The target is a biotin protein ligase C-terminal domain-containing protein from Chitinophagaceae.

Target sequence: MNALKNYLEELMDLKRPATIRFRSVEGSVTEIKGHVVKMDEVSGRLIVETDAGYVIGDDQILQINGHSFENIC

Starting binder sequence: SYHERMVRQLEQEVLFVLGVAQSARSAAQARAIQNQARRTLAFAQRLLRAVRQAPSARLRRDRVRRVTIVIRLLNRILRRVGRTIRAFLHQ

Predicted starting complex, target first:
Amino acid sequence: MNALKNYLEELMDLKRPATIRFRSVEGSVTEIKGHVVKMDEVSGRLIVETDAGYVIGDDQILQINGHSFENIC
Amino acid sequence: SYHERMVRQLEQEVLFVLGVAQSARSAAQARAIQNQARRTLAFAQRLLRAVRQAPSARLRRDRVRRVTIVIRLLNRILRRVGRTIRAFLHQ
Repeated sequence: MNALKNYLEELMDLKRPATIRFRSVEGSVTEIKGHVVKMDEVSGRLIVETDAGYVIGDDQILQINGHSFENIC
Repeated sequence: SYHERMVRQLEQEVLFVLGVAQSARSAAQARAIQNQARRTLAFAQRLLRAVRQAPSARLRRDRVRRVTIVIRLLNRILRRVGRTIRAFLHQ
């Protein structure tokens, strides 16, 4: 969580492109490219929005720019 | 309290809508998600009016902030779902 949030804040602050791989509720994996433009917290979850209009929960994120962020601890 | 319970219910509803919004595989599924998001938005707007009337400034400020975030997220979801429907219809 902290590493993921810190990296997303860095990408947003530096206006760096993000390639995000995330898992849908049904288990399929989707990959998108864009910039993180907004982050909100709802009920303890970090919610990320890209400039292409994708809205992604932190529990769905598998990788950003090749870095793994799966909830494996 | 009643307002806190409703705000928590609204937060759970938006998380559900968000979770399913990326899963649409047809125009029909995307329209169903759109309809759910619209109902949730209507609920959020009514709840916003109610929580603005709270006498405690601290609780009012907290609940208004939380509902406002949800409304913003629902509008973003609705814009993307609308694009998804149009994409399916043009295939």

All structures and outcomes here are predicted, not measured, and may not reflect real binding.

Relative to the starting design, R72H/R80K weakens the predicted association with the target. Both positions are in binder helix 3, where R72 forms a salt bridge with target D40, close to the like charge of target K38, and R80 rests against target Y54. The variant has no reliable modelled placement. A mostly neutral histidine would give up the salt bridge, but the two substitutions cannot be judged separately. The starting sequence remains the working design.

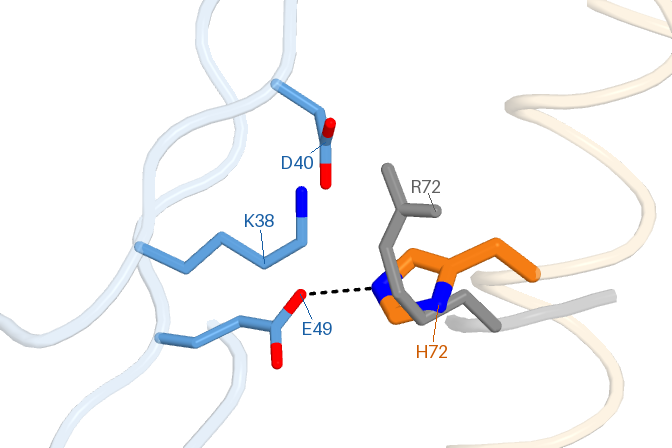
R72H with target K38, D40 and E49, showing the old side chain in gray, the new one in orange and target residues in blue. Each close-up shows one of several predicted models, with close polar atoms joined by dashes; some don't hold up in repeat predictions, and the text doesn't count them.

Variant E11H gives a large loss in predicted affinity. E11, in binder helix 1, lies against target V42, and with histidine there the binding geometry becomes uncertain. A ring may fit this spot less well than a flexible, acidic side chain, though the original contact hardly explains so large an effect.

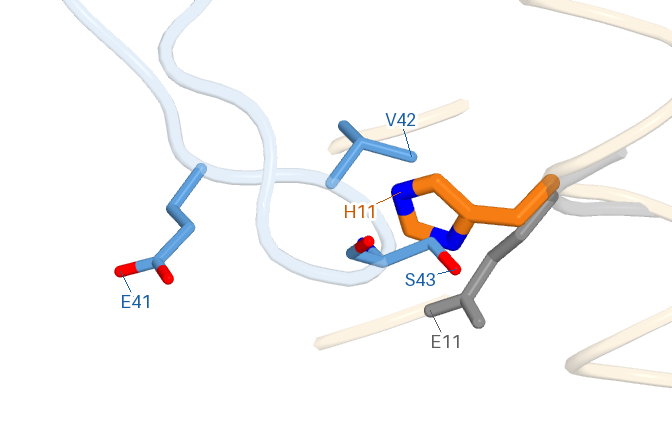
E11H laid onto the working design's pose, with target E41, V42 and S43.

The S23A/H90Q variant looks like a step backward in the model. S23, in a binder loop, hydrogen bonds to target E26. Alanine still touches that residue but has no hydroxyl to offer it. Elsewhere, binder Q22 gains a hydrogen bond to target Q60. Position 90 in helix 3 has no lasting contact before or after, which makes the missing hydroxyl the likelier cause.

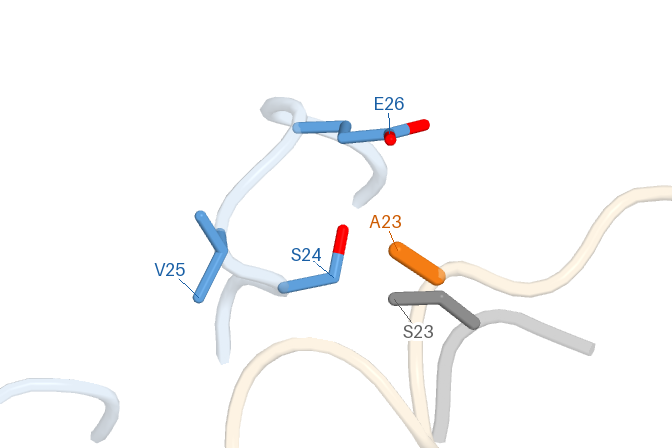
S23A beside target S24, V25 and E26.

Predicted affinity for the target after R72E is reduced. Reversing the charge removes a possible repulsion from target K38, but it also puts an acid where the arginine pairs with target D40. The variant cannot be placed with confidence. Together with R72H/R80K, it suggests that the salt bridge is worth more than the nearby lysine costs.

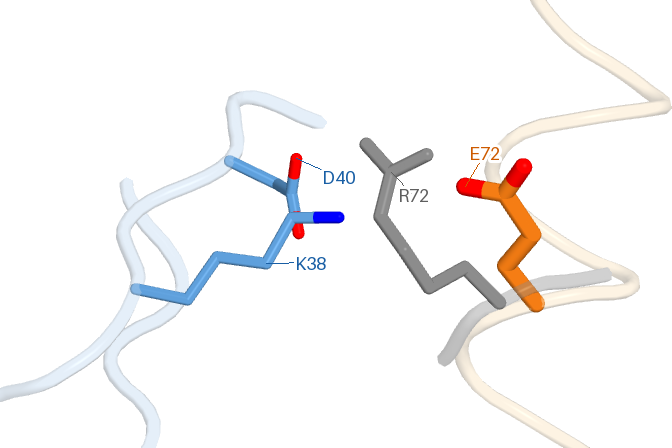
R72E with target K38 and D40.

The model estimates that Q12F/R76H diminishes binding. Q12 in binder helix 1 hydrogen bonds to target S43, while R76 in helix 3 lies against target K38 and E49 and forms salt bridges with target D40 and E49. The new contacts are uncertain. Phenylalanine lacks the polar amide and histidine lacks arginine's reach and dependable charge, so either could be responsible.

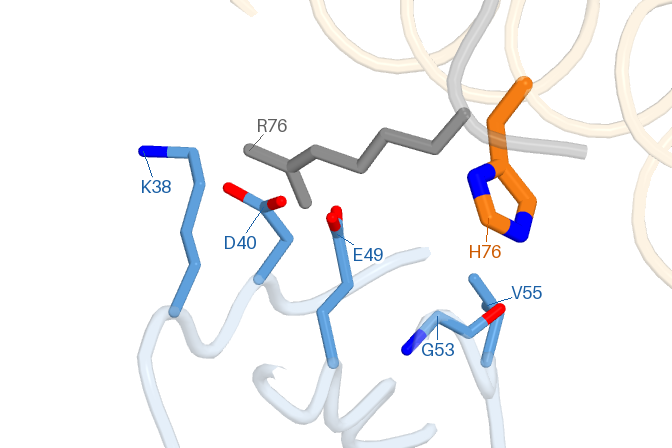
R76H among target K38, D40, E49, G53 and V55.

Relative to the working design, L18V greatly strengthens the predicted association. Leucine at this helix 1 position contacts target I47 and V55, whereas valine contacts target V55 and I56, all hydrophobic strand residues. Binder Q22 now also reaches target Y54 and binder I77 reaches target V55, although binder R76 loses its packing against target E49. The shorter side chain plausibly lets both helices settle more snugly onto the strands. L18V is carried into the working design.

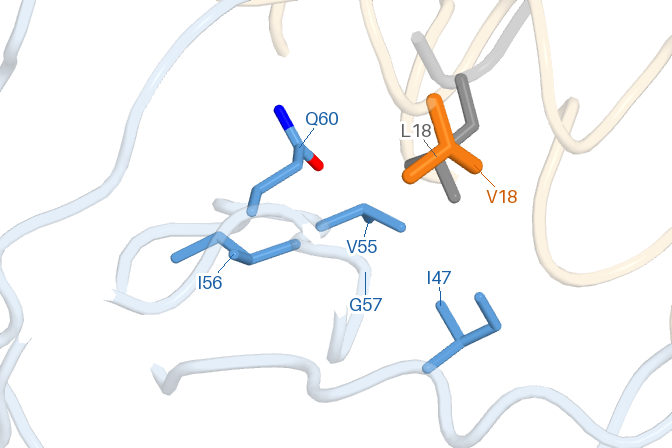
L18V with target I47, V55, I56, G57 and Q60.

Variant V14F/Q22D brings a gain in predicted affinity. In binder helix 1, V14 only grazes target V42, while phenylalanine covers both V42 and I47 of the target. In the loop, binder D22 keeps the glutamine's contacts with target F22 and Y54. The added hydrophobic burial is an appealing explanation, but neither substitution is tested alone.

The surrounding interface also shifts. Binder G19 gains a backbone-to-backbone hydrogen bond with target V25, binder L73 meets target V55, and binder R80 moves its hydrogen bond from the backbone of target A52 to that of G53. Binder L15 leaves target V42, and binder R25 loses a hydrogen bond to target S28. Both substitutions join L18V in the working design.

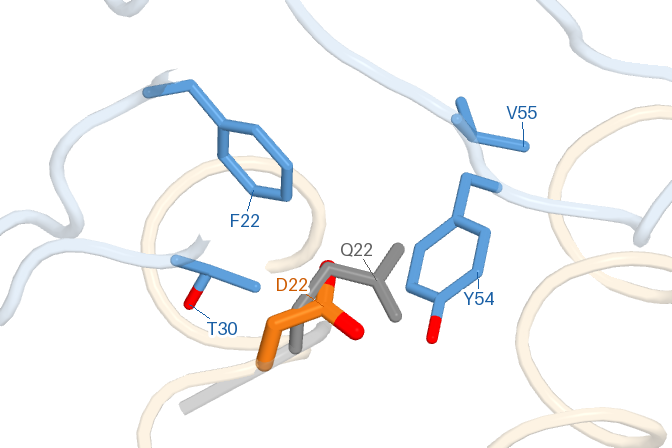
Q22D with target F22, T30, Y54 and V55.

The R83G variant looks like a wash in the prediction. R83, in binder helix 3, hydrogen bonds to the backbone of target A52, and glycine makes no persistent contact. That bond appears dispensable, perhaps because water can satisfy the same groups. The working design keeps R83.

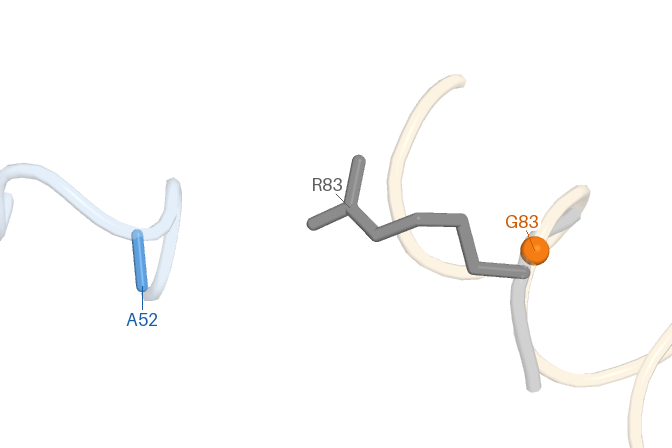
R83G near target A52.

Computed affinity after I69K/L73K is sharply reduced. In binder helix 3, I69 sits against target D40, and L73 against target I47 and V55. The model finds no convincing arrangement for the variant. Lysine at 69 could in principle pair with the aspartate, but lysine at 73 would push a charge onto a hydrophobic patch. The latter is the more suspicious change, though the pair does not isolate it.

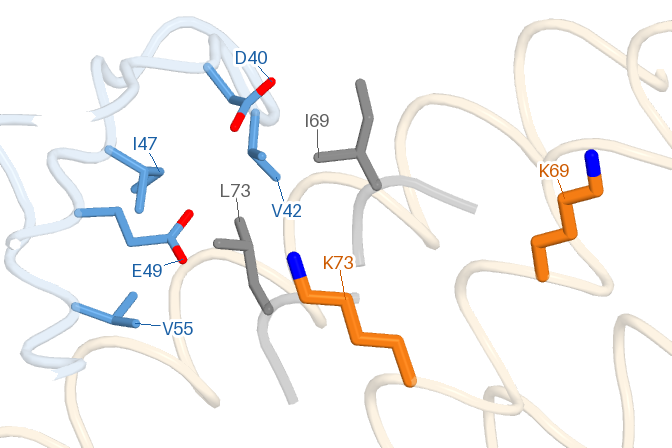
I69K/L73K laid onto the working design's pose, with target D40, V42, I47, E49 and V55.

The model estimates that Q9R/A54V leaves binding about the same. Binder position 9 is in helix 1 and position 54 is in a loop. Neither engages the target consistently with its old or new side chain, which fits the neutral result. Neither substitution is kept.

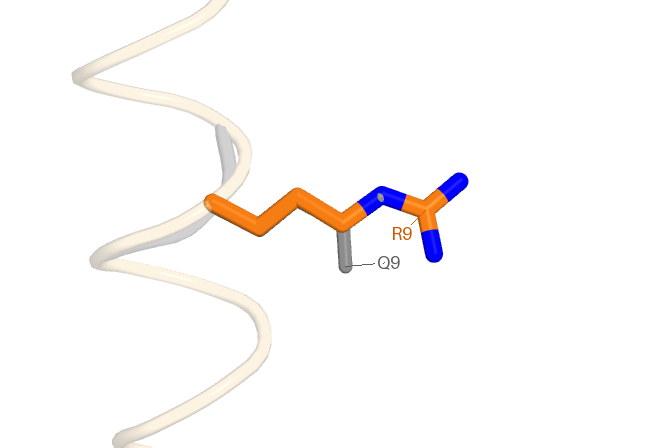
Q9R, with no target residue close enough to be drawn.

Relative to the working design, F14R greatly weakens the predicted association. The binder's phenylalanine lies across target V42 and I47, and with arginine in its place the complex is no longer well defined. These aliphatic target side chains offer nothing to compensate a buried charge, so position 14 appears to need a nonpolar residue.

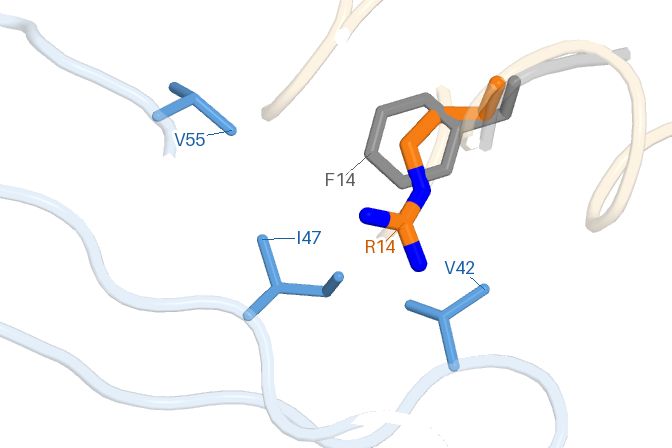
F14R laid onto the working design's pose, with target V42, I47 and V55.

Variant S23T/L73V shows a large loss in predicted affinity. Binder T23 touches target E26 but, despite its hydroxyl, does not reproduce the serine's hydrogen bond. Binder V73 keeps target V55 and no longer reaches target I47. Either loss could contribute. The same leucine-to-valine exchange that brings new contacts at binder position 18 accompanies a smaller footprint here.

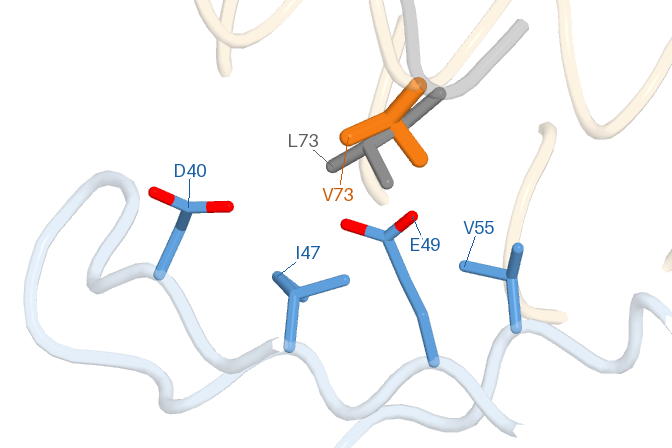
L73V with target D40, I47, E49 and V55.

In the model, the G19R variant looks no better or worse than the working design. This helix 1 position keeps its backbone hydrogen bond with target V25. The arginine adds a salt bridge with target D59 and a contact with target Q60, but also approaches the positive charge of target R45. Repulsion and the cost of ordering a long side chain may cancel the gains. G19 stays.

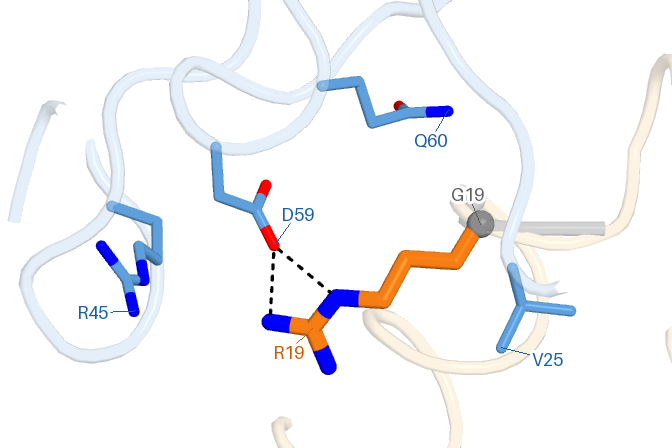
G19R with target V25, R45, D59 and Q60.

Predicted affinity after D22E/Q53R is essentially unchanged. Glutamate in the binder loop lies against target F22 and Y54 as aspartate does, and binder position 53, in helix 2, has no regular contact either way. Binder R80 trades its hydrogen bond with the backbone of target G53 for one with target Y54. Binder position 22 seems to accept either acid, and the working design is left as it is.

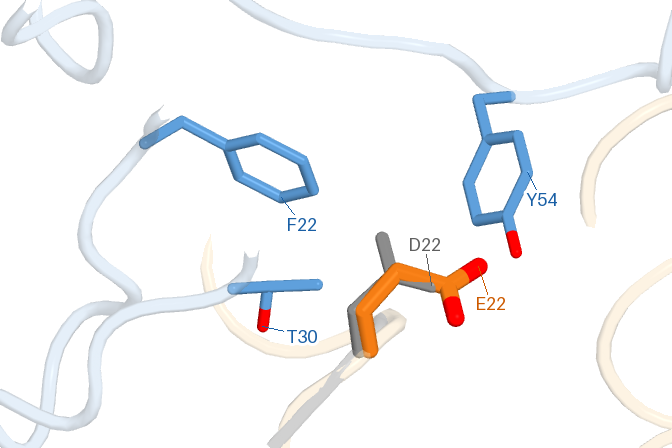
D22E with target F22, T30 and Y54.

The model estimates that S23H diminishes binding. The histidine touches target F22, R23, S24, V29 and T30, and hydrogen bonds to target S28, T30 and the backbone of S24. However, the serine's bond to target E26 is gone, and binder V20 loses contact with target V25. The larger ring may pull this part of the binder away from a better fit, so a wider set of contacts need not mean a better design.

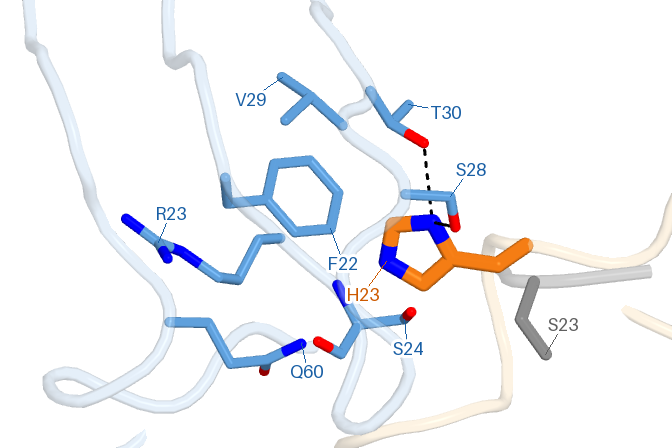
S23H among target F22, R23, S24, S28, V29, T30 and Q60.

Relative to the working design, E11R/R25L severely weakens the modelled association. Binder E11 rests against target V42 and S43, whereas R25, in the binder loop, only brushes target S28. No trustworthy geometry emerges for the variant. The resemblance to E11H points toward position 11, although a contribution from R25L cannot be excluded.

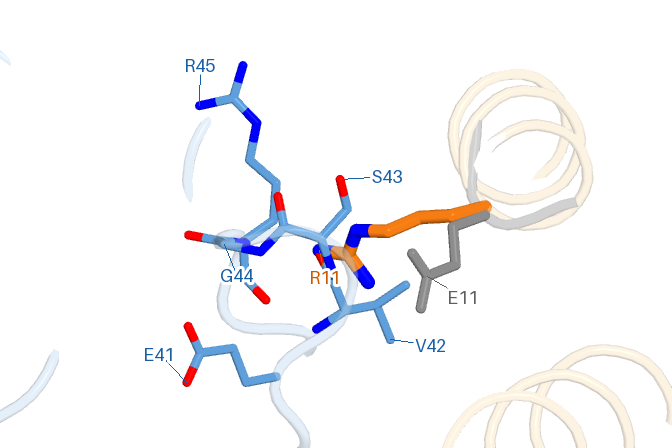
E11R laid onto the working design's pose, with target E41, V42, S43, G44 and R45.

Variant Q9R is about level with the working design in predicted affinity. Neither glutamine nor arginine at this helix 1 position holds a contact with the target, in agreement with Q9R/A54V. The substitution is not carried forward.

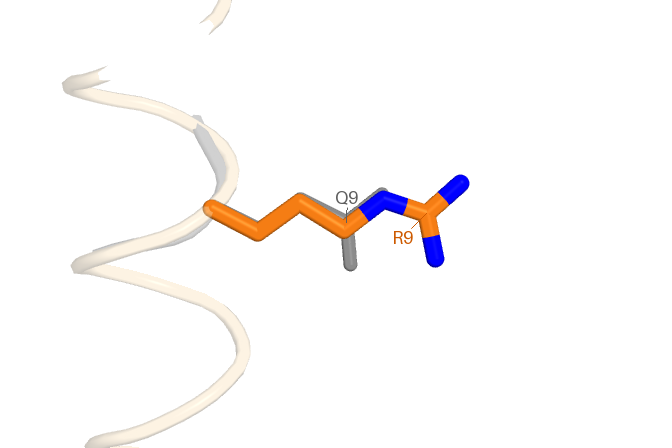
Q9R on the binder, with no target residue near enough to show.

The E11L/V20H variant looks like a long step backward in the prediction. In helix 1, binder L11 still contacts target V42 and S43, but neighbouring Q12 loses its hydrogen bond to target S43. Binder H20 keeps the valine's contact with target V25 and adds target E26. The two effects are not separated, but every variant that replaces E11 fares much worse, suggesting that glutamate supplies something beyond packing, possibly its charge.

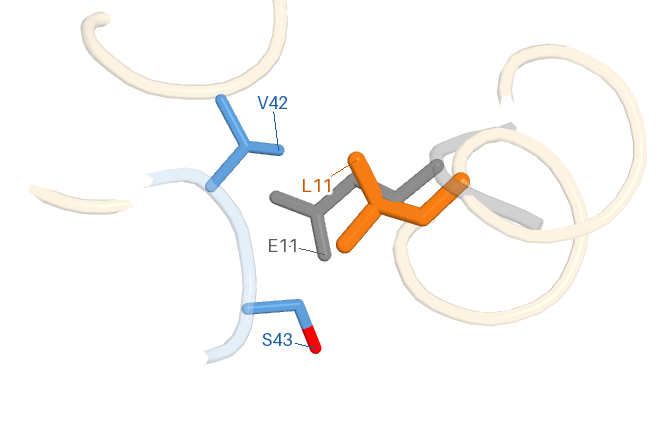
E11L with target V42 and S43.

The best design overall is V14F/L18V/Q22D. It is predicted to bind far better than the starting design, and its interface is modelled with confidence.

Final binder sequence: SYHERMVRQLEQEFLFVVGVADSARSAAQARAIQNQARRTLAFAQRLLRAVRQAPSARLRRDRVRRVTIVIRLLNRILRRVGRTIRAFLHQ

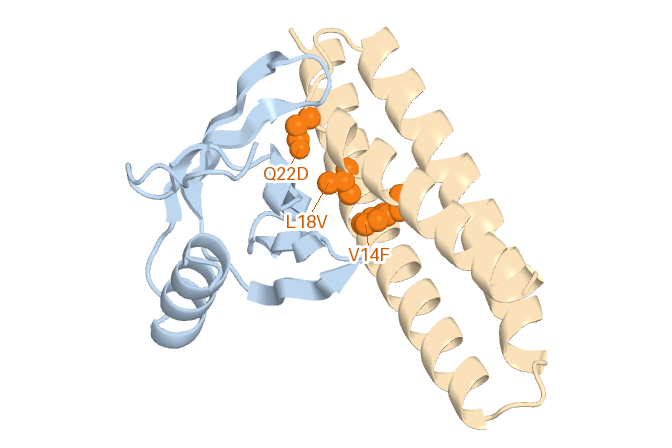
The whole final complex, with the target in pale blue, the binder in pale orange and the side chains of V14F/L18V/Q22D as orange spheres.

The predictions favor a binder that covers the target's hydrophobic strand residues V42, I47, V55 and I56 with nonpolar side chains of well-matched size. On the binder, that means a compact valine at 18, the clearest single gain, together with phenylalanine at 14, leucine at 73 and isoleucine at 77. Variants that put a positive charge at 14 or 73, or shorten 73, are strongly disfavored, though position 73 is only changed alongside other substitutions.

Around that patch, the predictions favor keeping specific polar residues. Binder E11 and Q12 meet target V42 and S43, and variants with histidine, arginine or leucine at 11 all do poorly. Serine at binder position 23 is the only residue tried there that hydrogen bonds to target E26. Binder R72 and R76 supply long, positive side chains for the acidic pair D40 and E49 on the target, and variants that neutralize or reverse their charge lose ground. Either acid serves at binder position 22, against target F22 and Y54. Binder positions 9, 19, 53, 54 and 83 tolerate the substitutions tried without any predicted benefit, and extra contacts that displace existing ones, as with S23H, are best treated with caution.